ZapA is a bacterial cell division protein, and the target here is a ZapA sequence from Rhodomicrobium. The site combines a helical surface, where hydrophobic side chains lie among charged ones, with a short loop.

Target sequence: MAQVSVVVNGRSFRLACRDGEEPRVQELAGEIDSLISKLKGNAKATQDDRLFLMAALVLADQLSDAQAELQRARQLVDGRAYHVIEGGAQAMQRDLSRALEAAAARVEPLPRISNGS

The starting binder, an antibody Fv: VH: DVQLQESGPSLVKPSQTLSLTCSVTGDTDKLNFRSWIRKFPGNRLEYMGYVFGKVIKIYNPSLKSRISITRDTSKNQYYLDLNSVTTEDTATYYCANSKLKYWGQGTLVTVSA VL: DIVLTQSPATLSVTPGNSVSLSCRASQSIDNYLHWYQQKSHESPRLLIKYASTRESGIPSRFSGSGSGTDFTLSINSVETEDFGMYFCQQSYDDLATFGGGTKLEIK

Predicted starting complex, target first:
């Protein structure tokens, strides 16, 4: 077990992590610190707990967007997989199960973030 | 190189919703402030509010229940909706970036029966 | 709300003379005070950021000073192109506010 110190919004935090994960934790903390700096903008009077909540909301929204984009990309792959199978109809007996298995393996859905608002 | 441009109706009737669009070019960053400001007759400026990203929003308390600022990052646009307008909402409306360095040209909206 | 009070409301000046415009904040805002110029039919133009830092492309005859509650915009040797409205704006608070403006006009 290792410890890493990170600085976010001028505050130092000591975190436990697995051995060898220190560089990754530093990198993620640096990304959060960059977002906090943008959220402060040119303003000064913002409470720390509010800044961290705002950062968390921005990151949650980005995650939701990325999952939605992934879902759309999976739907496009499913459409292309059906087109490939249909275009191969004349050779369908020989190659059909291979194309369907390849298409099915490519179209496994990823979990999506449910919007409970 | 950053440019902002307001679009929308120039005349709105009392009690209706004023809806404006700001189109941005030269800045595709999704994690920045997008602001609305208005200038009343008599040269008084009022900061109306902002959106940061899509979810972080601050509204002027004088407008609280009437204002909504939203953003479509895929179109690089953001929007102002001001409900239940009166003649006192007659103003030139500006969109601006986070540091209020780049401003749109402004659009005059008249609220009149 | 942080209130910014600008004075005078109108300032008449002969080109070539120097002027100072005042902005007073209702509470300390450190150096989070910015100055804008707005000419007729134009959008506001950022002149000075953070009380004293001139924005790129702004003539050196414009300068800003002050901190806390009292701020000054100085225009050394006013030119005819300088006439118009001047506003201060604070960014200390999450919600920006503007001063009431000073109109700079030809005497």
């Amino acid at each position: 077990m290792a410890q890493v110190s990170v600085v976010v919004n001028g505050r130092s935090f000591r975190l436990a992590c697995r051995d060898g994960e220190e560089p990754r934790v530093q990198e993620l903390a640096g990304e959060i610190d960059s977002l906090i700096s943008k959220l402060k903008g040119n303003a000064k009077a913002t409470q720390d707990d509010r800044l961290f909540l705002m950062a968390a909301l921005v990151l949650a929204d980005q995650l939701s967007d990325a999952q939605a984009e992934l879902q759309r990309a999976r739907q496009l792959v499913d459409g292309r997989a059906y087109h490939v199978i249909e275009g191969g109809a004349q050779a369908m007996q020989r190659d059909l199960s291979r194309a369907l298995e390849a298409a099915a393996a490519r179209v496994e859905p990823l979990p999506r973030i449910s919007n409970g608002s | 190189d950053v440019q902002l441009q307001e679009s929308g109706p120039s005349l709105v009737k009392p009690s209706q919703t004023l809806s404006l669009t700001c189109s941005v070019t030269g800045d595709t960053d999704k994690l920045n402030f997008r602001s609305w400001i208005r200038k009343f007759p008599g040269n008084r400026l009022e900061y109306m509010g902002y959106v940061f990203g899509k979810v972080i929003k601050i509204y002027n308390p004088s407008l609280k229940s009437r204002i909504s600022i939203t953003r479509d990052t895929s179109k690089n646009q953001y929007y102002l909706d001001l409900n239940s307008v009166t003649t006192e909402d007659t103003a030139t409306y500006y969109c601006a970036n986070s540091k209020l360095k780049y401003w749109g040209q402004g659009t005059l909206v008249t609220v009149s029966a | 709300d942080i209130v910014l009070t600008q004075s005078p409301a109108t300032l008449s000046v002969t080109p070539g003379n120097s002027v100072s415009l005042s902005c007073r904040a209702s509470q300390s805002i450190d150096n989070y005070l910015h100055w804008y110029q707005q000419k007729s039919h134009e959008s506001p133009r950022l002149l000075i950021k953070y009380a004293s830092t001139r924005e790129s492309g702004i003539p050196s005859r414009f300068s800003g000073s002050g901190s806390g509650t009292d701020f000054t915009l100085s225009i050394n040797s006013v030119e005819t192109e300088d006439f118009g409205m001047y506003f201060c704006q604070q960014s200390y608070d999450d919600l920006a506010t503007f001063g009431g403006g000073t109109k700079l006009e030809i005497k």

Numbering runs sequentially along each chain, rather than by an antibody convention. The structures are models, so every effect on binding is a prediction and not a measurement.

At the outset, heavy-chain F33, F52, V55 and I56 cover a patch formed by target L35, L39, M54, L57 and V58. Around it, heavy-chain D29 pairs with target K38, heavy-chain K54 with target D61 and D65, and light-chain D94 with target R50. Light-chain Y32 and Y92 lie along the target loop, A43 to T46. Each variant is compared with the template, the best design up to that point.

## Variant 1: CDR-H1, L1 and L3

Heavy-chain L31->N with light-chain N31->D and D94->E improves predicted affinity over the starting design. The leucine only grazes the target, whereas asparagine rests against target L35 and hydrogen-bonds to Q62. The longer light-chain E94 keeps the salt bridge to target R50 and adds a hydrogen bond to T46. Light-chain 31 makes no steady contact either way. The replacements share the credit and form the new template.

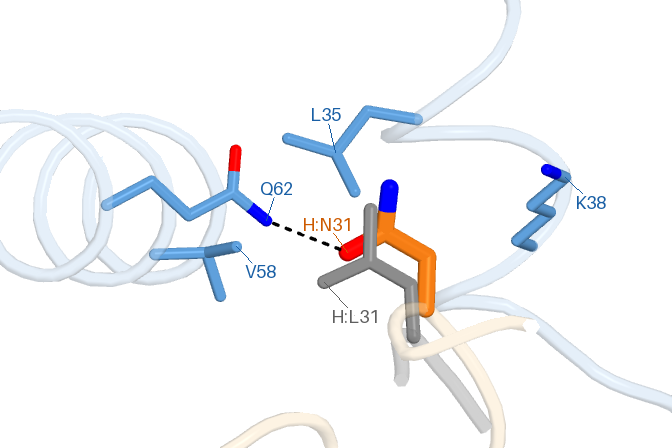
Heavy-chain L31->N near target L35, K38, V58 and Q62, with the old side chain gray, the new one orange and target residues blue. Only one of the repeated predictions is pictured each time, with dashes for its possible hydrogen bonds; the text counts only contacts that most of the models share.

## Variant 2: CDR-H2

After heavy-chain V55->T and I56->F, predicted binding deteriorates sharply. Threonine gives up valine's packing against target L57 and D61, while phenylalanine keeps M54 but loses L57 and V58. Heavy-chain K54 also loses its bridge to target D61. Added polarity and bulk probably unseat the binder loop.

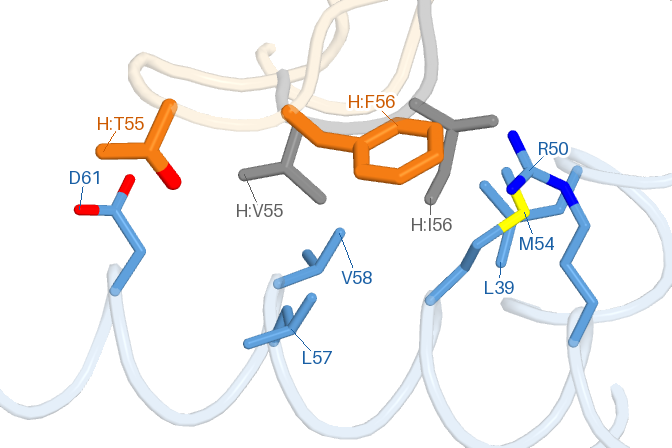
Heavy-chain V55->T and I56->F near target M54, L57, V58 and D61.

## Variant 3: CDR-H1 and L3

Heavy-chain D29->L with light-chain E94->N is predicted to be strongly affinity-reducing. These replacements remove the acids that pair with target K38 and R50. The complex cannot be modeled reliably, so lost charge pairing is a likely but unconfirmed cause.

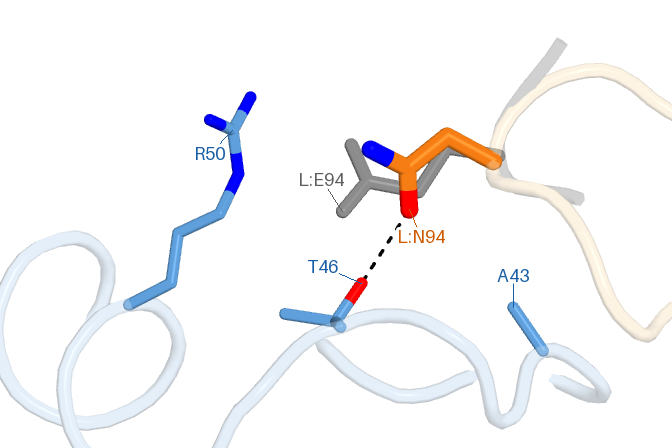
Light-chain E94->N near target A43, T46 and R50.

## Variant 4: CDR-H1 and H2

With heavy-chain D29->E and V55->S, predicted affinity falls below the template's. Glutamate preserves the bridge to target K38, but serine scarcely reaches L57 and D61, which valine packs against. That lost packing is the more plausible cost.

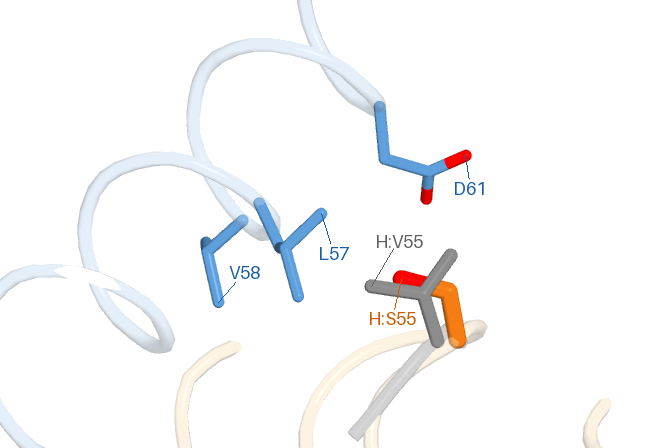
Heavy-chain V55->S near target L57, V58 and D61.

## Variant 5: CDR-H2 and L1

After heavy-chain K54->H and V55->L and light-chain D30->M, modeled binding weakens greatly. Histidine offers a hydrogen bond to target D61 where lysine bridges both D61 and D65. Methionine trades a salt bridge to target K44 for nonpolar contact. Leucine, although hydrophobic, loses target L57, and heavy-chain I56 slips off target L57 and V58. Both charge and fit appear to suffer.

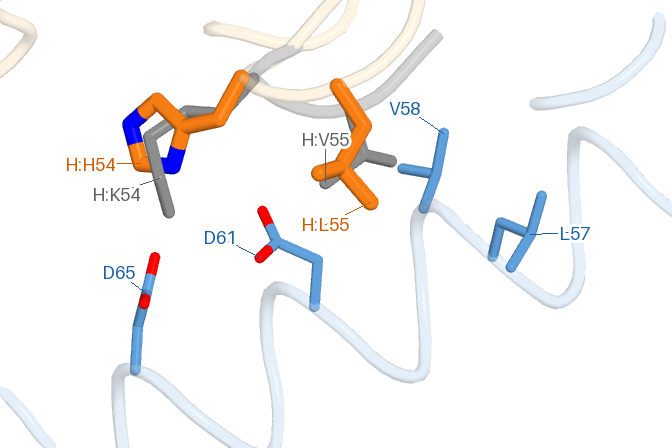
Heavy-chain K54->H and V55->L near target L57, V58, D61 and D65.

## Variant 6: CDR-H3 and L1

Heavy-chain S98->D with light-chain Y32->W is an affinity-enhancing change in the model. Heavy-chain 98 has no steady contact before or after. Tyrosine lies against target N42 and K44, while the broader tryptophan spans G41, A43 and K44. Light-chain S91 gains a backbone hydrogen bond to target K44, although light-chain E94 loses its bond to target T46. A better fit along the loop may explain the gain, and both replacements enter the template.

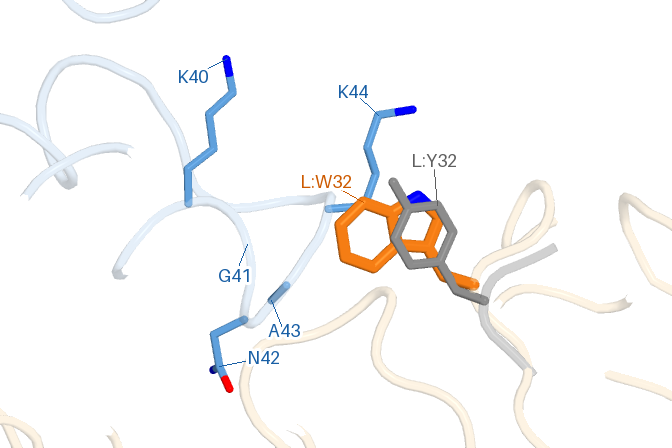
Light-chain Y32->W beside target G41, N42, A43 and K44.

## Variant 7: CDR-L1 and L3

Light-chain W32->Q and E94->I leave predicted affinity far below the template's. Glutamine keeps only target K44 of the residues that tryptophan covers. Isoleucine still touches target A43 but cannot pair with R50. Aromatic surface and charge disappear together, and either could matter.

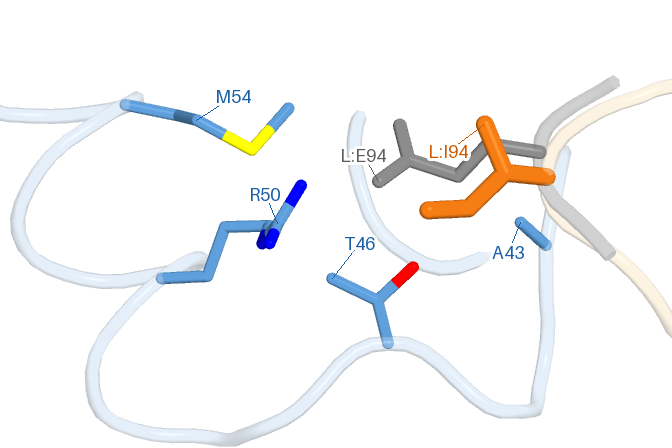
Light-chain E94->I near target A43, T46 and R50.

## Variant 8: CDR-H2

Following heavy-chain Y50->Q, F52->Y and I56->M, predicted binding deteriorates markedly. Heavy-chain 50 is peripheral in both forms. Tyrosine at 52 retains target L35, L39 and V58 but loses K38, and methionine loses V58. The added hydroxyl may sit poorly on this greasy surface.

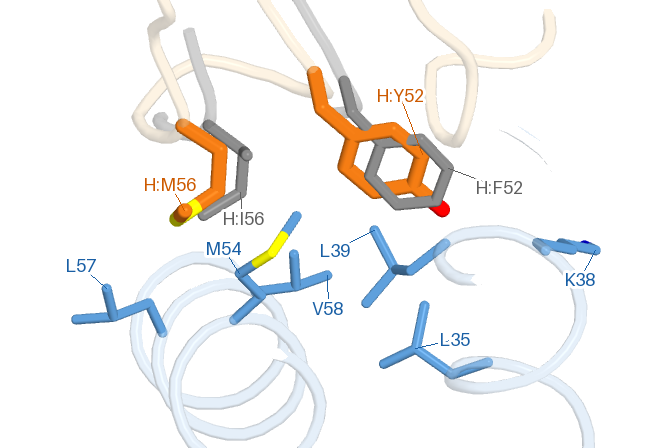
Heavy-chain F52->Y and I56->M near target L35, K38, L39, M54, L57 and V58.

## Variant 9: CDR-H2

The heavy-chain F52->Y, K54->S and I56->W variant is expected to reduce affinity substantially. Tyrosine again loses target K38. Serine hydrogen-bonds to target D61 but cannot replace lysine's salt bridges. Tryptophan spreads onto target R50 and L53 while leaving V58, and this wider reach does not rescue the variant.

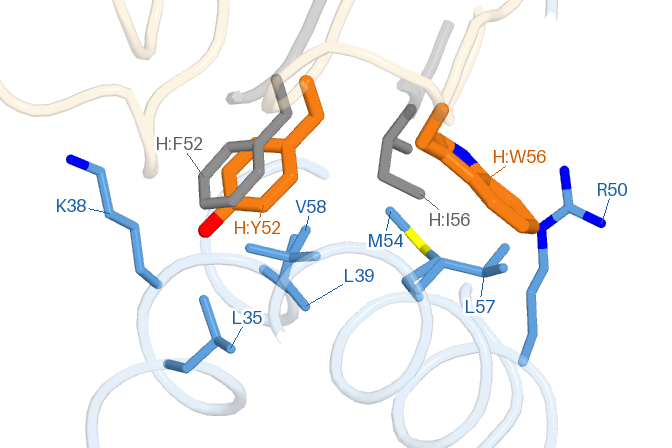
Heavy-chain F52->Y and I56->W near target L35, K38, L39, R50, M54, L57 and V58.

## Variant 10: CDR-H2

With heavy-chain F52->M and I56->F, computed affinity drops steeply. Methionine keeps target L39 and V58 but loses L35 and K38. Phenylalanine at 56 retains isoleucine's partners, yet the binder shifts and heavy-chain V55 leaves target L57. Hydrophobicity without the matching shape seems insufficient.

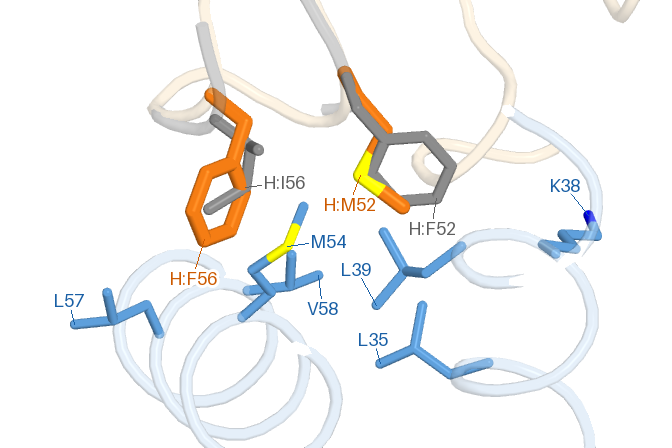
Heavy-chain F52->M and I56->F near target L35, K38, L39, M54, L57 and V58.

## Variant 11: CDR-H3 and L3

After heavy-chain K99->Q and light-chain D93->E, predicted binding remains comparable. Old and new side chains alike merely brush target G41 and A43, respectively, which suggests tolerant edge positions. The template is unchanged.

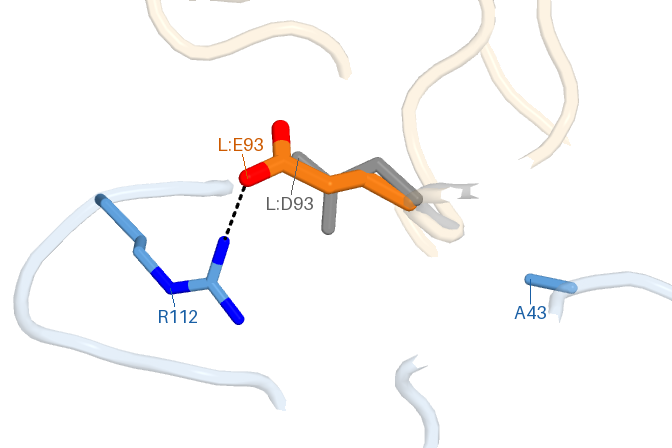
Light-chain D93->E near target A43 and R112, with the old binder laid onto the new pose.

## Variant 12: CDR-H1 and H2

Heavy-chain F33->W with I56->R is strongly affinity-reducing in the model. Tryptophan keeps target L39 and hydrogen-bonds to the K38 backbone, but loses N42. Arginine leaves target L57 and V58, and light-chain E94 loses its bridge to target R50. A positive charge on a hydrophobic patch near R50 is plausibly unfavorable.

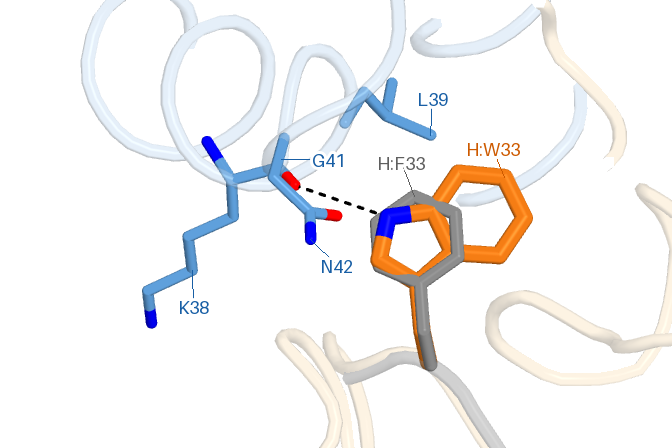
Heavy-chain F33->W near target K38, L39, G41 and N42.

## Variant 13: CDR-H2 and L1

Heavy-chain F52->R and light-chain D30->T greatly diminish predicted affinity. The first puts a charge where a ring meets target L35, K38, L39 and V58, and the second removes the partner of target K44. No dependable structure emerges, so the new contacts are unknown.

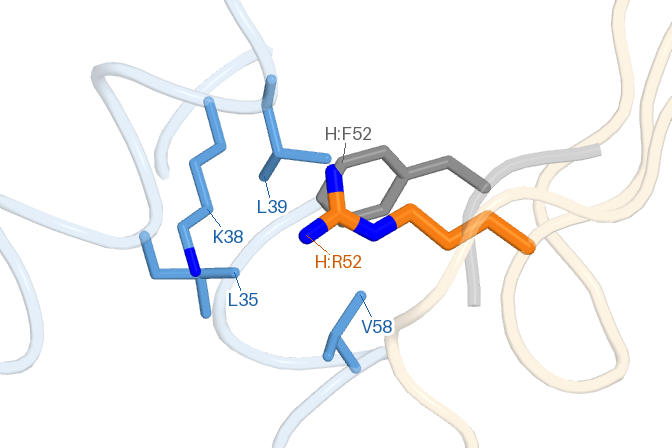
Heavy-chain F52->R near target L35, K38, L39 and V58.

## Variant 14: CDR-H1 and H2

After heavy-chain N31->E and I56->M, modeled binding weakens. Glutamate keeps asparagine's contacts with target L35 and Q62 and adds a bridge to K38, while methionine again loses V58. The flexible methionine may fit less well, or the new charge pair may not repay the cost of shedding water.

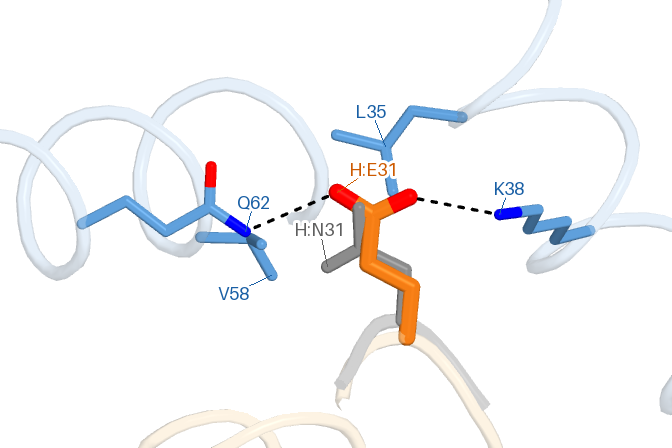
Heavy-chain N31->E near target L35, K38, V58 and Q62.

## Variant 15: CDR-H1 and L3

Heavy-chain D29->N with light-chain Y92->L is predicted to be affinity-reducing. Asparagine resembles aspartate in size but lacks its charge, and the bridge to target K38 disappears. Leucine preserves the backbone hydrogen bonds to target K44 and A45 but loses packing against A45. Either loss could contribute.

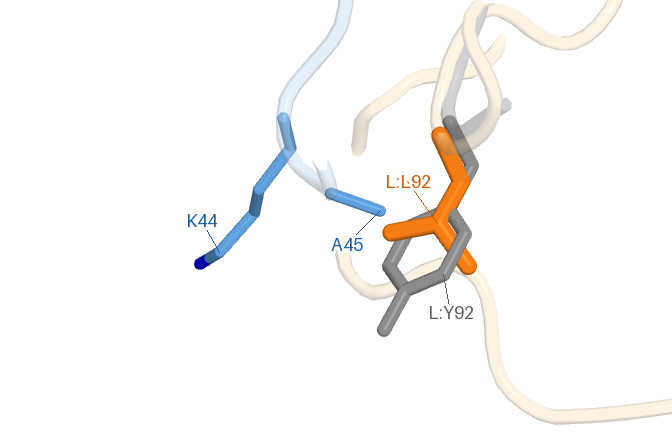
Light-chain Y92->L beside target K44 and A45.

## Variant 16: CDR-H1 and H2

With heavy-chain N32->T and I56->V, predicted affinity improves over the template. Heavy-chain 32 makes no steady contact in either form, and valine keeps target M54 while giving up L57 and V58. The contacts do not explain the gain. Both replacements are carried forward.

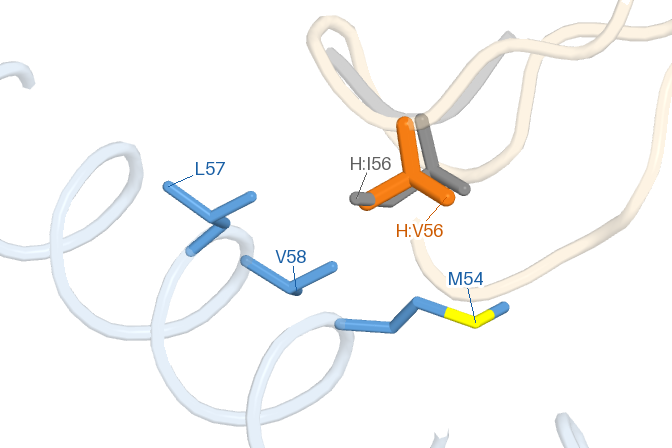
Heavy-chain I56->V near target M54, L57 and V58.

## Variant 17: CDR-H1 and L3

After heavy-chain F33->Y and light-chain Y92->H, predicted binding stays comparable. Tyrosine keeps target L39 and N42 and adds a hydrogen bond to the L39 backbone. Histidine retains the backbone bonds to target K44 and A45 but loses packing against A45. The effects may be small or may cancel, and the template stands.

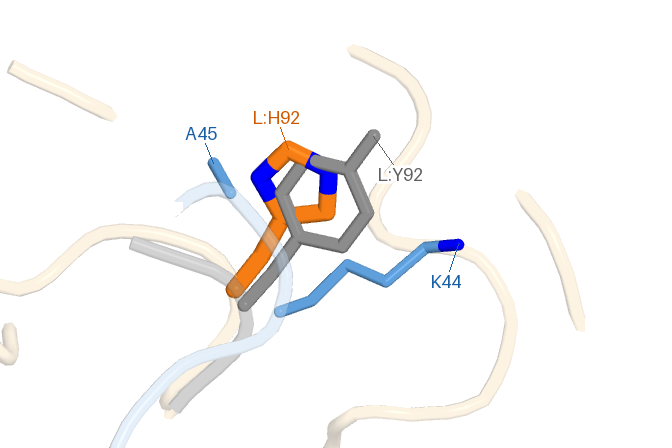
Light-chain Y92->H beside target K44 and A45.

## The resulting design

Variant 16 is the best overall, with predicted binding far better than the start's and a confidently modeled interface. It carries heavy-chain L31->N, N32->T, I56->V and S98->D, and light-chain N31->D, Y32->W and D94->E.

Final sequence: VH: DVQLQESGPSLVKPSQTLSLTCSVTGDTDKNTFRSWIRKFPGNRLEYMGYVFGKVVKIYNPSLKSRISITRDTSKNQYYLDLNSVTTEDTATYYCANDKLKYWGQGTLVTVSA VL: DIVLTQSPATLSVTPGNSVSLSCRASQSIDDWLHWYQQKSHESPRLLIKYASTRESGIPSRFSGSGSGTDFTLSINSVETEDFGMYFCQQSYDELATFGGGTKLEIK

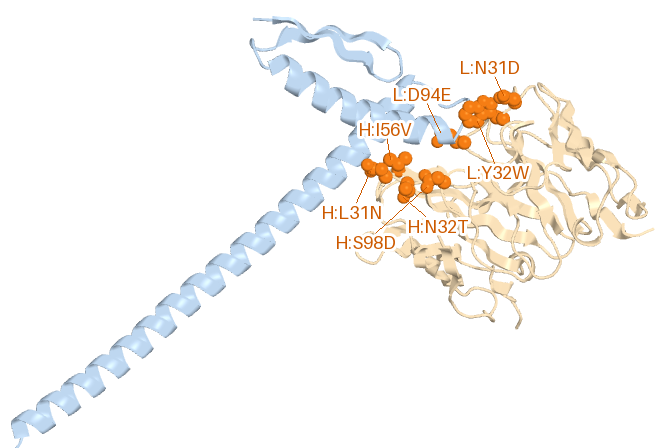
The whole final complex, with the target pale blue, the binder pale orange and side chains that differ from the start as orange spheres.

## What ZapA asks of a binder

Because replacements are always combined, preferences at single positions are inferences. On the hydrophobic patch, the predictions favor phenylalanine at heavy-chain 52, phenylalanine or tyrosine at 33, valine at 55, and a compact, branched nonpolar residue at 56. At the rim they favor asparagine at heavy-chain 31, facing target Q62, and complementary charges: acids at heavy-chain 29 and light-chain 30 and 94 for target K38, K44 and R50, and lysine at heavy-chain 54 for target D61 and D65. Along the target loop they favor tryptophan at light-chain 32, with backbone hydrogen bonds from light-chain 91 and 92.

The predictions argue against neutralizing the rim charges, replacing heavy-chain F52, making heavy-chain 55 polar or larger, and putting an aromatic, long or charged side chain at heavy-chain 56.